The starting design is a nanobody (VHH) set against a helix and neighbouring loops of a response regulator receiver protein from Geobacteraceae. All structures and binding effects here are computed, so they are plausible estimates rather than measurements.

Target sequence: MRSLIVDDDDIGRLMLATFLEDFGPCDQAENGQQALDLIDAATAEGNSYNLICLDIVMPVMDGTTTLRGIRERDQKQGGRTKVFMISACSSPEDIQDAFFEGDCDDYVVKPFQREAVSQMLQRHKLI

Starting nanobody: QVQLAESGGGLVQAGGSLRLSCAASGRTLSLLALGWFRQAPGKERDFVAGIWWDEGDTYYADSVKGRFTITRDNYKNTLYLQMDSLKPEDTAVYYCKGNQYSYDLDSHRSVWGQGTLVTVSS

Folding the sequences together gives this model.
Amino acid sequence: MRSLIVDDDDIGRLMLATFLEDFGPCDQAENGQQALDLIDAATAEGNSYNLICLDIVMPVMDGTTTLRGIRERDQKQGGRTKVFMISACSSPEDIQDAFFEGDCDDYVVKPFQREAVSQMLQRHKLI
Amino acid sequence: QVQLAESGGGLVQAGGSLRLSCAASGRTLSLLALGWFRQAPGKERDFVAGIWWDEGDTYYADSVKGRFTITRDNYKNTLYLQMDSLKPEDTAVYYCKGNQYSYDLDSHRSVWGQGTLVTVSS
């Protein structure tokens, strides 16, 4: 599994990264623009990400805009990258907007539990 | 606002142990995640360990796995770092950092402590 975590929250991002690194390389981005640049570089080297964990609220380029950019790239390549949205579990409208408009595959809810994330990875056949 | 104060640093011989404390005060209900970072002389600040404040799952940098243990006491609003089997390369200023999420502002905020020096002699 090759993963990318996109989150401006450094402690939360670093904690999730230390967990995902048990399953393969994990890159990090602090905003949507950095994420799209990394995605394009990974595609150019022929080693695209299998999983992107994407925070909804970020400076520069938010998660919803970033998810649209990911889906546009997927459409051009004829594939579908697994995208888990990262949500602080207190705004049902933000979760619902990402689900309806952004077409994400699942959610990682902060504070996340290691076992819950492992079960999500298994359900999506990533491990 | 939240304030963090570290304590428990000092001089210890290689193979020894120390326990660092990070006391949180102020509006601690907004804390989401806390972590320990360290900065060795002439190096950048590195992640050591993190914990979700309420949920309690813990995460460790590879360099400290099996030797360090992060814990919390929510009654005392205190984060701990138990450091065992210390090595000279663990010598650094150790910082406590807290990340907060403000729903009303839809933003993440962070606060650092002042740091506590740990020196591991060979």

Numbering is sequential along each chain, with no antibody scheme. The binder's Ala33, Phe37 and Phe47 cover a helical patch formed by the target's Ile11, Leu14 and Thr18. In CDR2, Trp52 and Tyr59 lie against target Met15 and Phe112, while Asp57 and Thr58 hydrogen-bond to target Arg114. CDR3 meets the target's acidic Asp8, Asp9 and Asp10 through Lys97, Asn99 and His108. Each step is made on, and compared with, the best design so far, called the template.

## Step 1: position 50

Replacing glycine 50 with alanine is predicted to worsen binding. This CDR2 glycine only grazes target Met15, and the variant cannot be placed reliably on the target. There may be too little room here for even a methyl group.

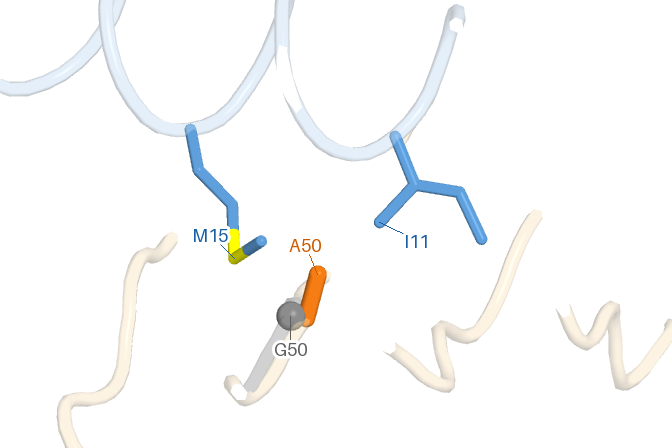
Glycine 50 to alanine beside target Ile11 and Met15, with the old residue gray, the new side chain orange and the target's residues blue. These views use one predicted model apiece and draw its polar contacts as dashes; the text goes by what most predictions agree on, which may be fewer bonds.

## Step 2: positions 55 and 97

With glutamate 55 to serine and lysine 97 to arginine, the nanobody is predicted to bind far worse. In the template, Glu55 rests on target Pro111, while Lys97 lies against target Ile11 and forms a salt bridge with Asp10. No dependable complex emerges. Arginine keeps the charge but its broader tip may fit poorly, though either replacement could be responsible.

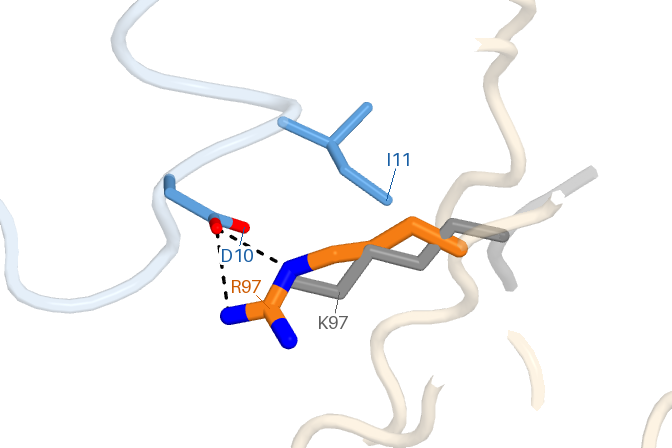
Lysine 97 to arginine, with target Asp10 and Ile11.

## Step 3: position 57

Aspartate 57 to glutamate gives better predicted binding. The aspartate hydrogen-bonds to the backbone of target Arg114. Glutamate keeps that bond, adds a salt bridge to the arginine and lies against both it and Gln113, probably because the extra methylene extends its reach. Binder Trp52 loses contact with target Gly12, and Tyr59 with target Phe19. This variant becomes the template.

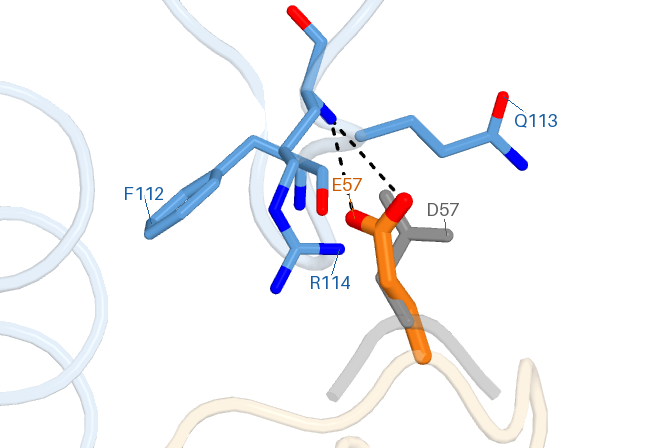
Aspartate 57 to glutamate, with target Phe112, Gln113 and Arg114.

## Step 4: position 59

Tyrosine 59 to phenylalanine leaves predicted binding about the same. The tyrosine touches target Met15, Phe112 and Arg114 and hydrogen-bonds to the Phe112 backbone. Phenylalanine retains only the Met15 and Arg114 contacts, suggesting that the ring matters more than the hydroxyl. The template keeps tyrosine.

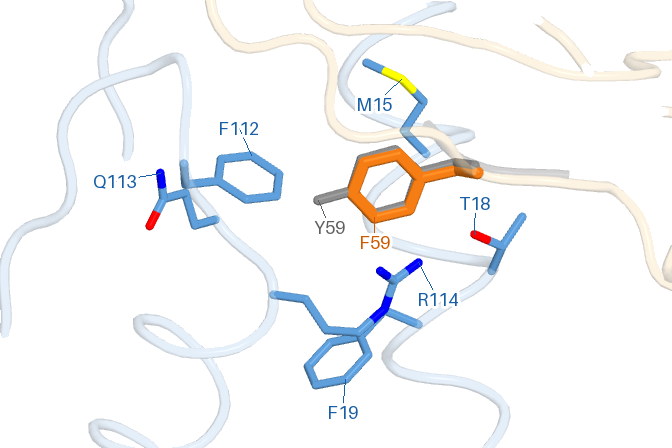
Tyrosine 59 to phenylalanine, among target residues including Met15, Phe112 and Arg114.

## Step 5: positions 32 and 59

Leucine 32 to phenylalanine, paired with tyrosine 59 to arginine, makes predicted binding much worse. Leu32 in CDR1 normally leans on target Lys110, and the variant finds no convincing position. Arginine would put a positive charge near target Arg114 in place of a ring, a plausible cost that cannot be separated from the added bulk at 32.

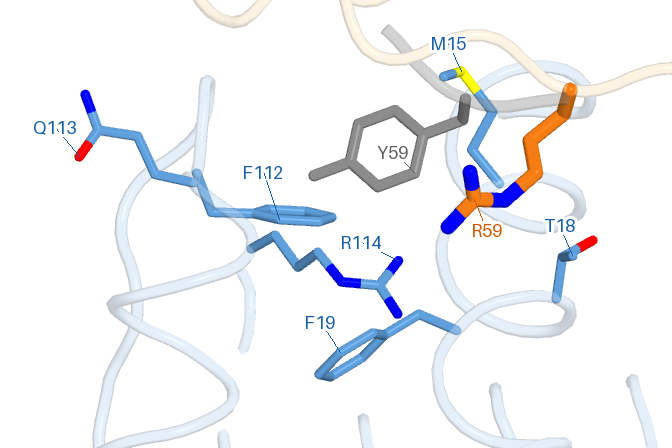
Tyrosine 59 to arginine, near target Met15, Phe112 and Arg114.

## Step 6: positions 33, 52 and 57

A variant combining alanine 33 to phenylalanine, tryptophan 52 to phenylalanine and glutamate 57 to glutamine is predicted to bind far worse. Its placement is uncertain, but the template suggests a risk in each replacement. A ring at 33 could crowd target Ile11, and glutamine cannot form the salt bridge to target Arg114. Trp52 spans target Met15, Lys110, Pro111 and Phe112 and bonds to the Phe112 backbone, whereas phenylalanine is smaller and has no side-chain donor.

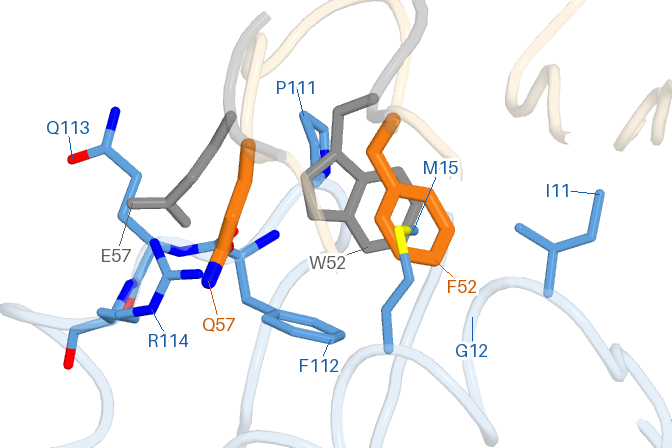
Tryptophan 52 to phenylalanine and glutamate 57 to glutamine, laid onto the template's pose near target Met15, Pro111, Phe112 and Arg114.

## Step 7: position 35

Changing glycine 35 to proline sharply worsens predicted binding. The glycine makes only glancing contact with target Ile11, and the variant has no trustworthy bound arrangement. Proline restricts the backbone and removes an amide hydrogen, so it may distort the nanobody itself.

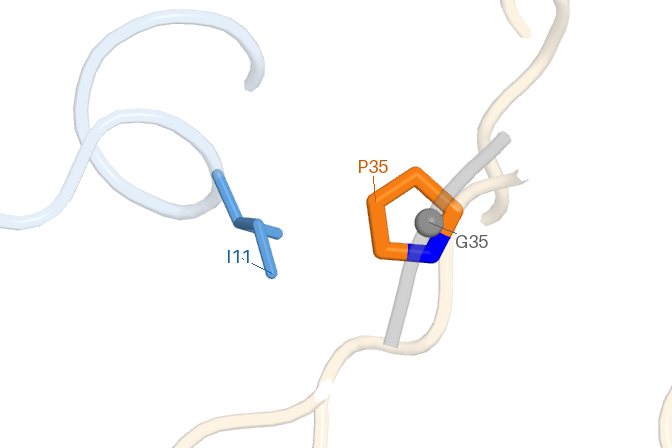
Glycine 35 to proline, beside target Ile11.

## Step 8: positions 33 and 55

After alanine 33 to serine and glutamate 55 to threonine, the design is predicted to bind better. Both positions keep their target partners, Ile11 and Pro111 respectively, and binder Trp52 regains its contact with target Gly12. These small differences do not clearly explain the gain or show which replacement supplies it. Both join Glu57 in the template.

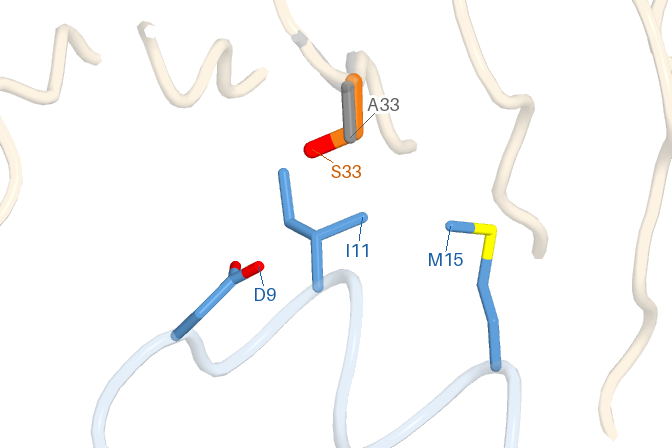
Alanine 33 to serine, with target Asp9, Ile11 and Met15.

## Step 9: positions 51, 97 and 108

Isoleucine 51 to tyrosine, lysine 97 to arginine and histidine 108 to tyrosine together yield far worse predicted binding. In the template, Ile51 just brushes target Met15, while His108 sits against target Asp8 and Asp9 and hydrogen-bonds to Asp8. The new contacts cannot be assigned with confidence. Arg97 again accompanies a large loss, but either tyrosine could also be too bulky.

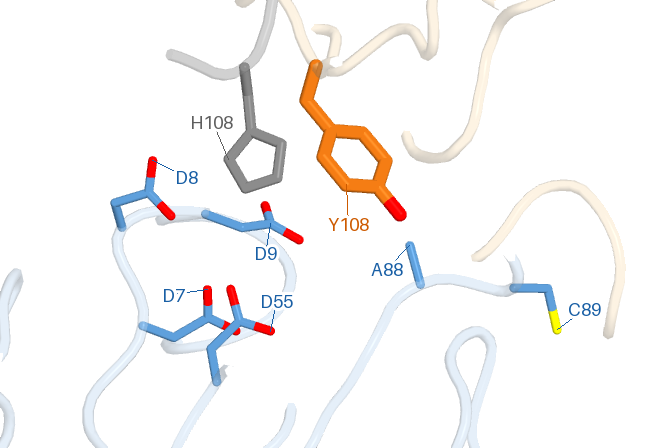
Histidine 108 to tyrosine, laid onto the template's pose near target Asp8, Asp9 and Asp55.

## Step 10: positions 59 and 98

With tyrosine 59 to arginine and glycine 98 to aspartate, binding is expected to be much worse. The complex is again uncertain. Besides removing the ring from target Met15 and Phe112, the pair puts a charge where a glycine skims target Ile11, possibly too close to that hydrophobic side chain or the acidic residues preceding it.

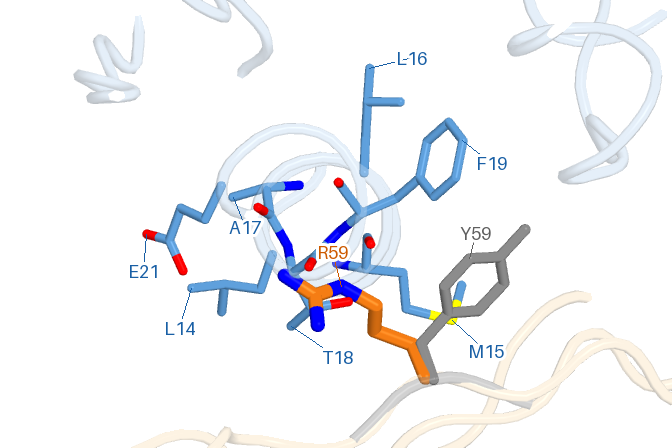
Tyrosine 59 to arginine, laid onto the template's pose near target Met15, Thr18 and Phe19.

## Step 11: positions 32 and 106

Leucine 32 to threonine plus aspartate 106 to valine produces a design predicted to bind far worse. It settles into no reliable position. Asp106 has no stable target contact in this template, so suspicion falls on shortening Leu32 against target Lys110, although valine could instead reshape CDR3.

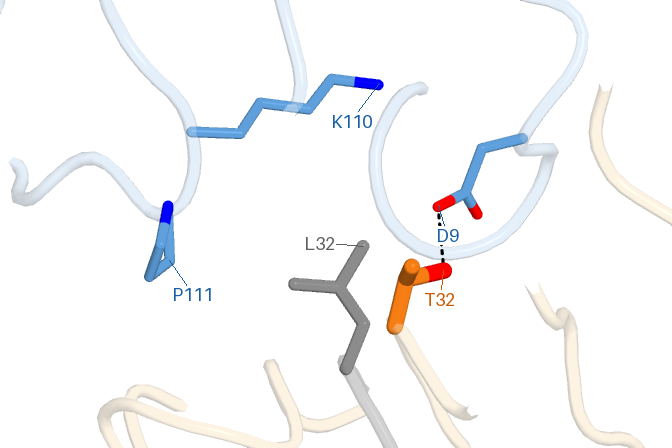
Leucine 32 to threonine, with target Asp9, Lys110 and Pro111.

## Step 12: positions 33, 55 and 108

The replacements are serine 33 to leucine, threonine 55 to serine and histidine 108 to arginine, and predicted binding is far worse. Leu33 extends beyond target Ile11 to Gly12 and Met15, while Arg108 forms a salt bridge with target Asp8 and bonds to the Val57 backbone. Binder Phe47, Tyr59 and Tyr103 also gain contacts.

In exchange, Ser55 leaves target Pro111, Trp52 leaves target Gly12 and Glu57 leaves target Gln113. Leucine may nudge CDR2 aside, but the contacts do not explain so large a loss. Touching more of the target need not mean fitting it better.

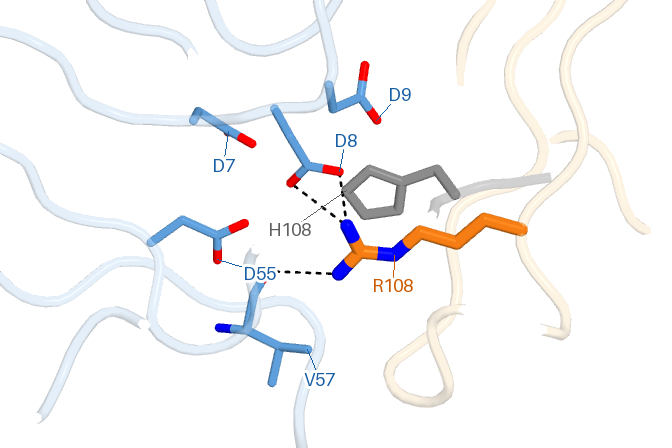
Histidine 108 to arginine, near target Asp8, Asp9 and Val57.

## Step 13: position 59

Tyrosine 59 to glutamine is enough to make predicted binding far worse. Without the ring against target Met15, Phe112 and Arg114, no credible complex appears. Since phenylalanine is tolerated, this position probably needs a broad aromatic surface, which also fits both losses involving Arg59.

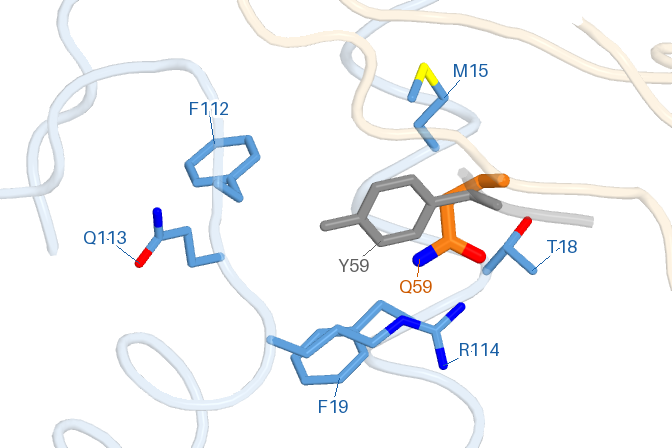
Tyrosine 59 to glutamine, near target Met15, Phe112 and Arg114.

## Step 14: positions 32, 104 and 105

Carrying leucine 32 to proline, aspartate 104 to glutamate and leucine 105 to tyrosine, the nanobody is predicted to bind worse. None of the new residues holds a lasting target contact, though binder Asp106 now reaches target Val57. Asp104 and Leu105 only graze target Val57 and Met58 in the template, so losing Leu32 from target Lys110 seems the likelier cost.

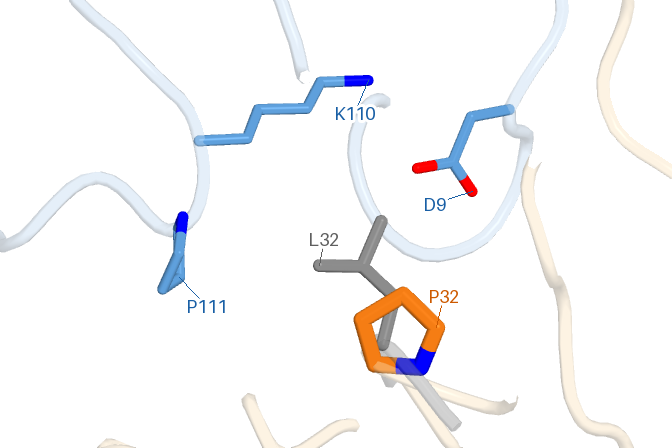
Leucine 32 to proline, with target Asp9, Lys110 and Pro111.

## Step 15: positions 58, 103 and 108

Threonine 58 to alanine, tyrosine 103 to aspartate and histidine 108 to leucine give a design predicted to bind better. Ala58 keeps the hydrogen bond to target Arg114, which uses the binder's backbone. Asp103 gives up the tyrosine's contact with target Ser90, and Leu108 stays on target Asp9 while releasing Asp8.

Elsewhere, binder Tyr101 gains a hydrogen bond to target Lys110, and Leu105 settles against target Cys89. CDR3 may be seating more favorably, though no single replacement can be credited. All three enter the template.

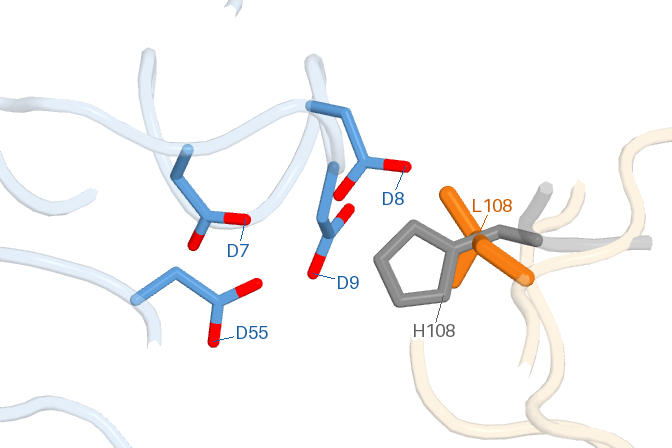
Histidine 108 to leucine, with target Asp7, Asp8, Asp9 and Asp55.

## Step 16: position 54

With aspartate 54 to serine, predicted binding is essentially unchanged. The aspartate has no persistent target partner and serine scarcely reaches target Pro111, as might be expected at the rim of the interface. The template keeps aspartate.

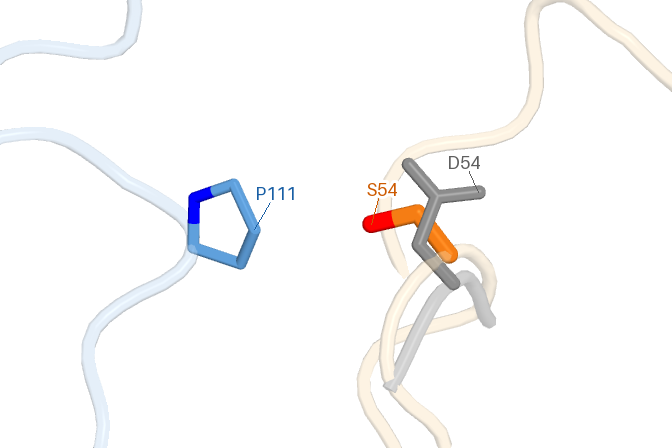
Aspartate 54 to serine, beside target Pro111.

## The resulting design

The best design comes from step 15 and is predicted to bind far better than the start. It carries Ser33, Thr55, Glu57, Ala58, Asp103 and Leu108. Its interface is modelled with confidence, although binder Asp62 lies near the like-charged target Glu21.

Final nanobody: QVQLAESGGGLVQAGGSLRLSCAASGRTLSLLSLGWFRQAPGKERDFVAGIWWDTGEAYYADSVKGRFTITRDNYKNTLYLQMDSLKPEDTAVYYCKGNQYSDDLDSLRSVWGQGTLVTVSS

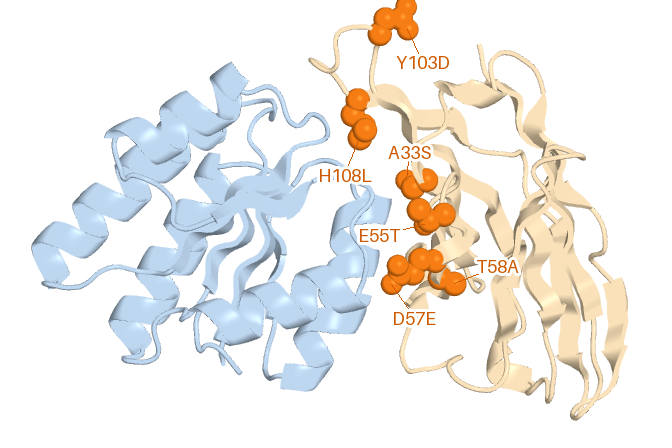
The final complex, with the target pale blue, the binder pale orange and side chains that differ from the start as orange spheres.

## What this target wants

The predictions favor aromatic side chains over target Met15 and Phe112: tryptophan at binder position 52, never tested alone, and tyrosine or phenylalanine at 59. Glutamate at 57 pairs with target Arg114 and is the only gain traced to a single replacement. Binder Phe37 and Phe47 cover the hydrophobic helix face, Lys97 and Asn99 meet the acidic stretch, and Leu32 and Tyr101 engage target Lys110. Position 58 works through its backbone, and 108 can be leucine despite its acidic neighbours.

The predictions disfavor glutamine at 59, proline at 35 and alanine at 50. Evidence from combined replacements also argues, less firmly, against arginine at 59 or 97, replacing Leu32, and bulky residues at 33, where a small side chain appears to suit target Ile11.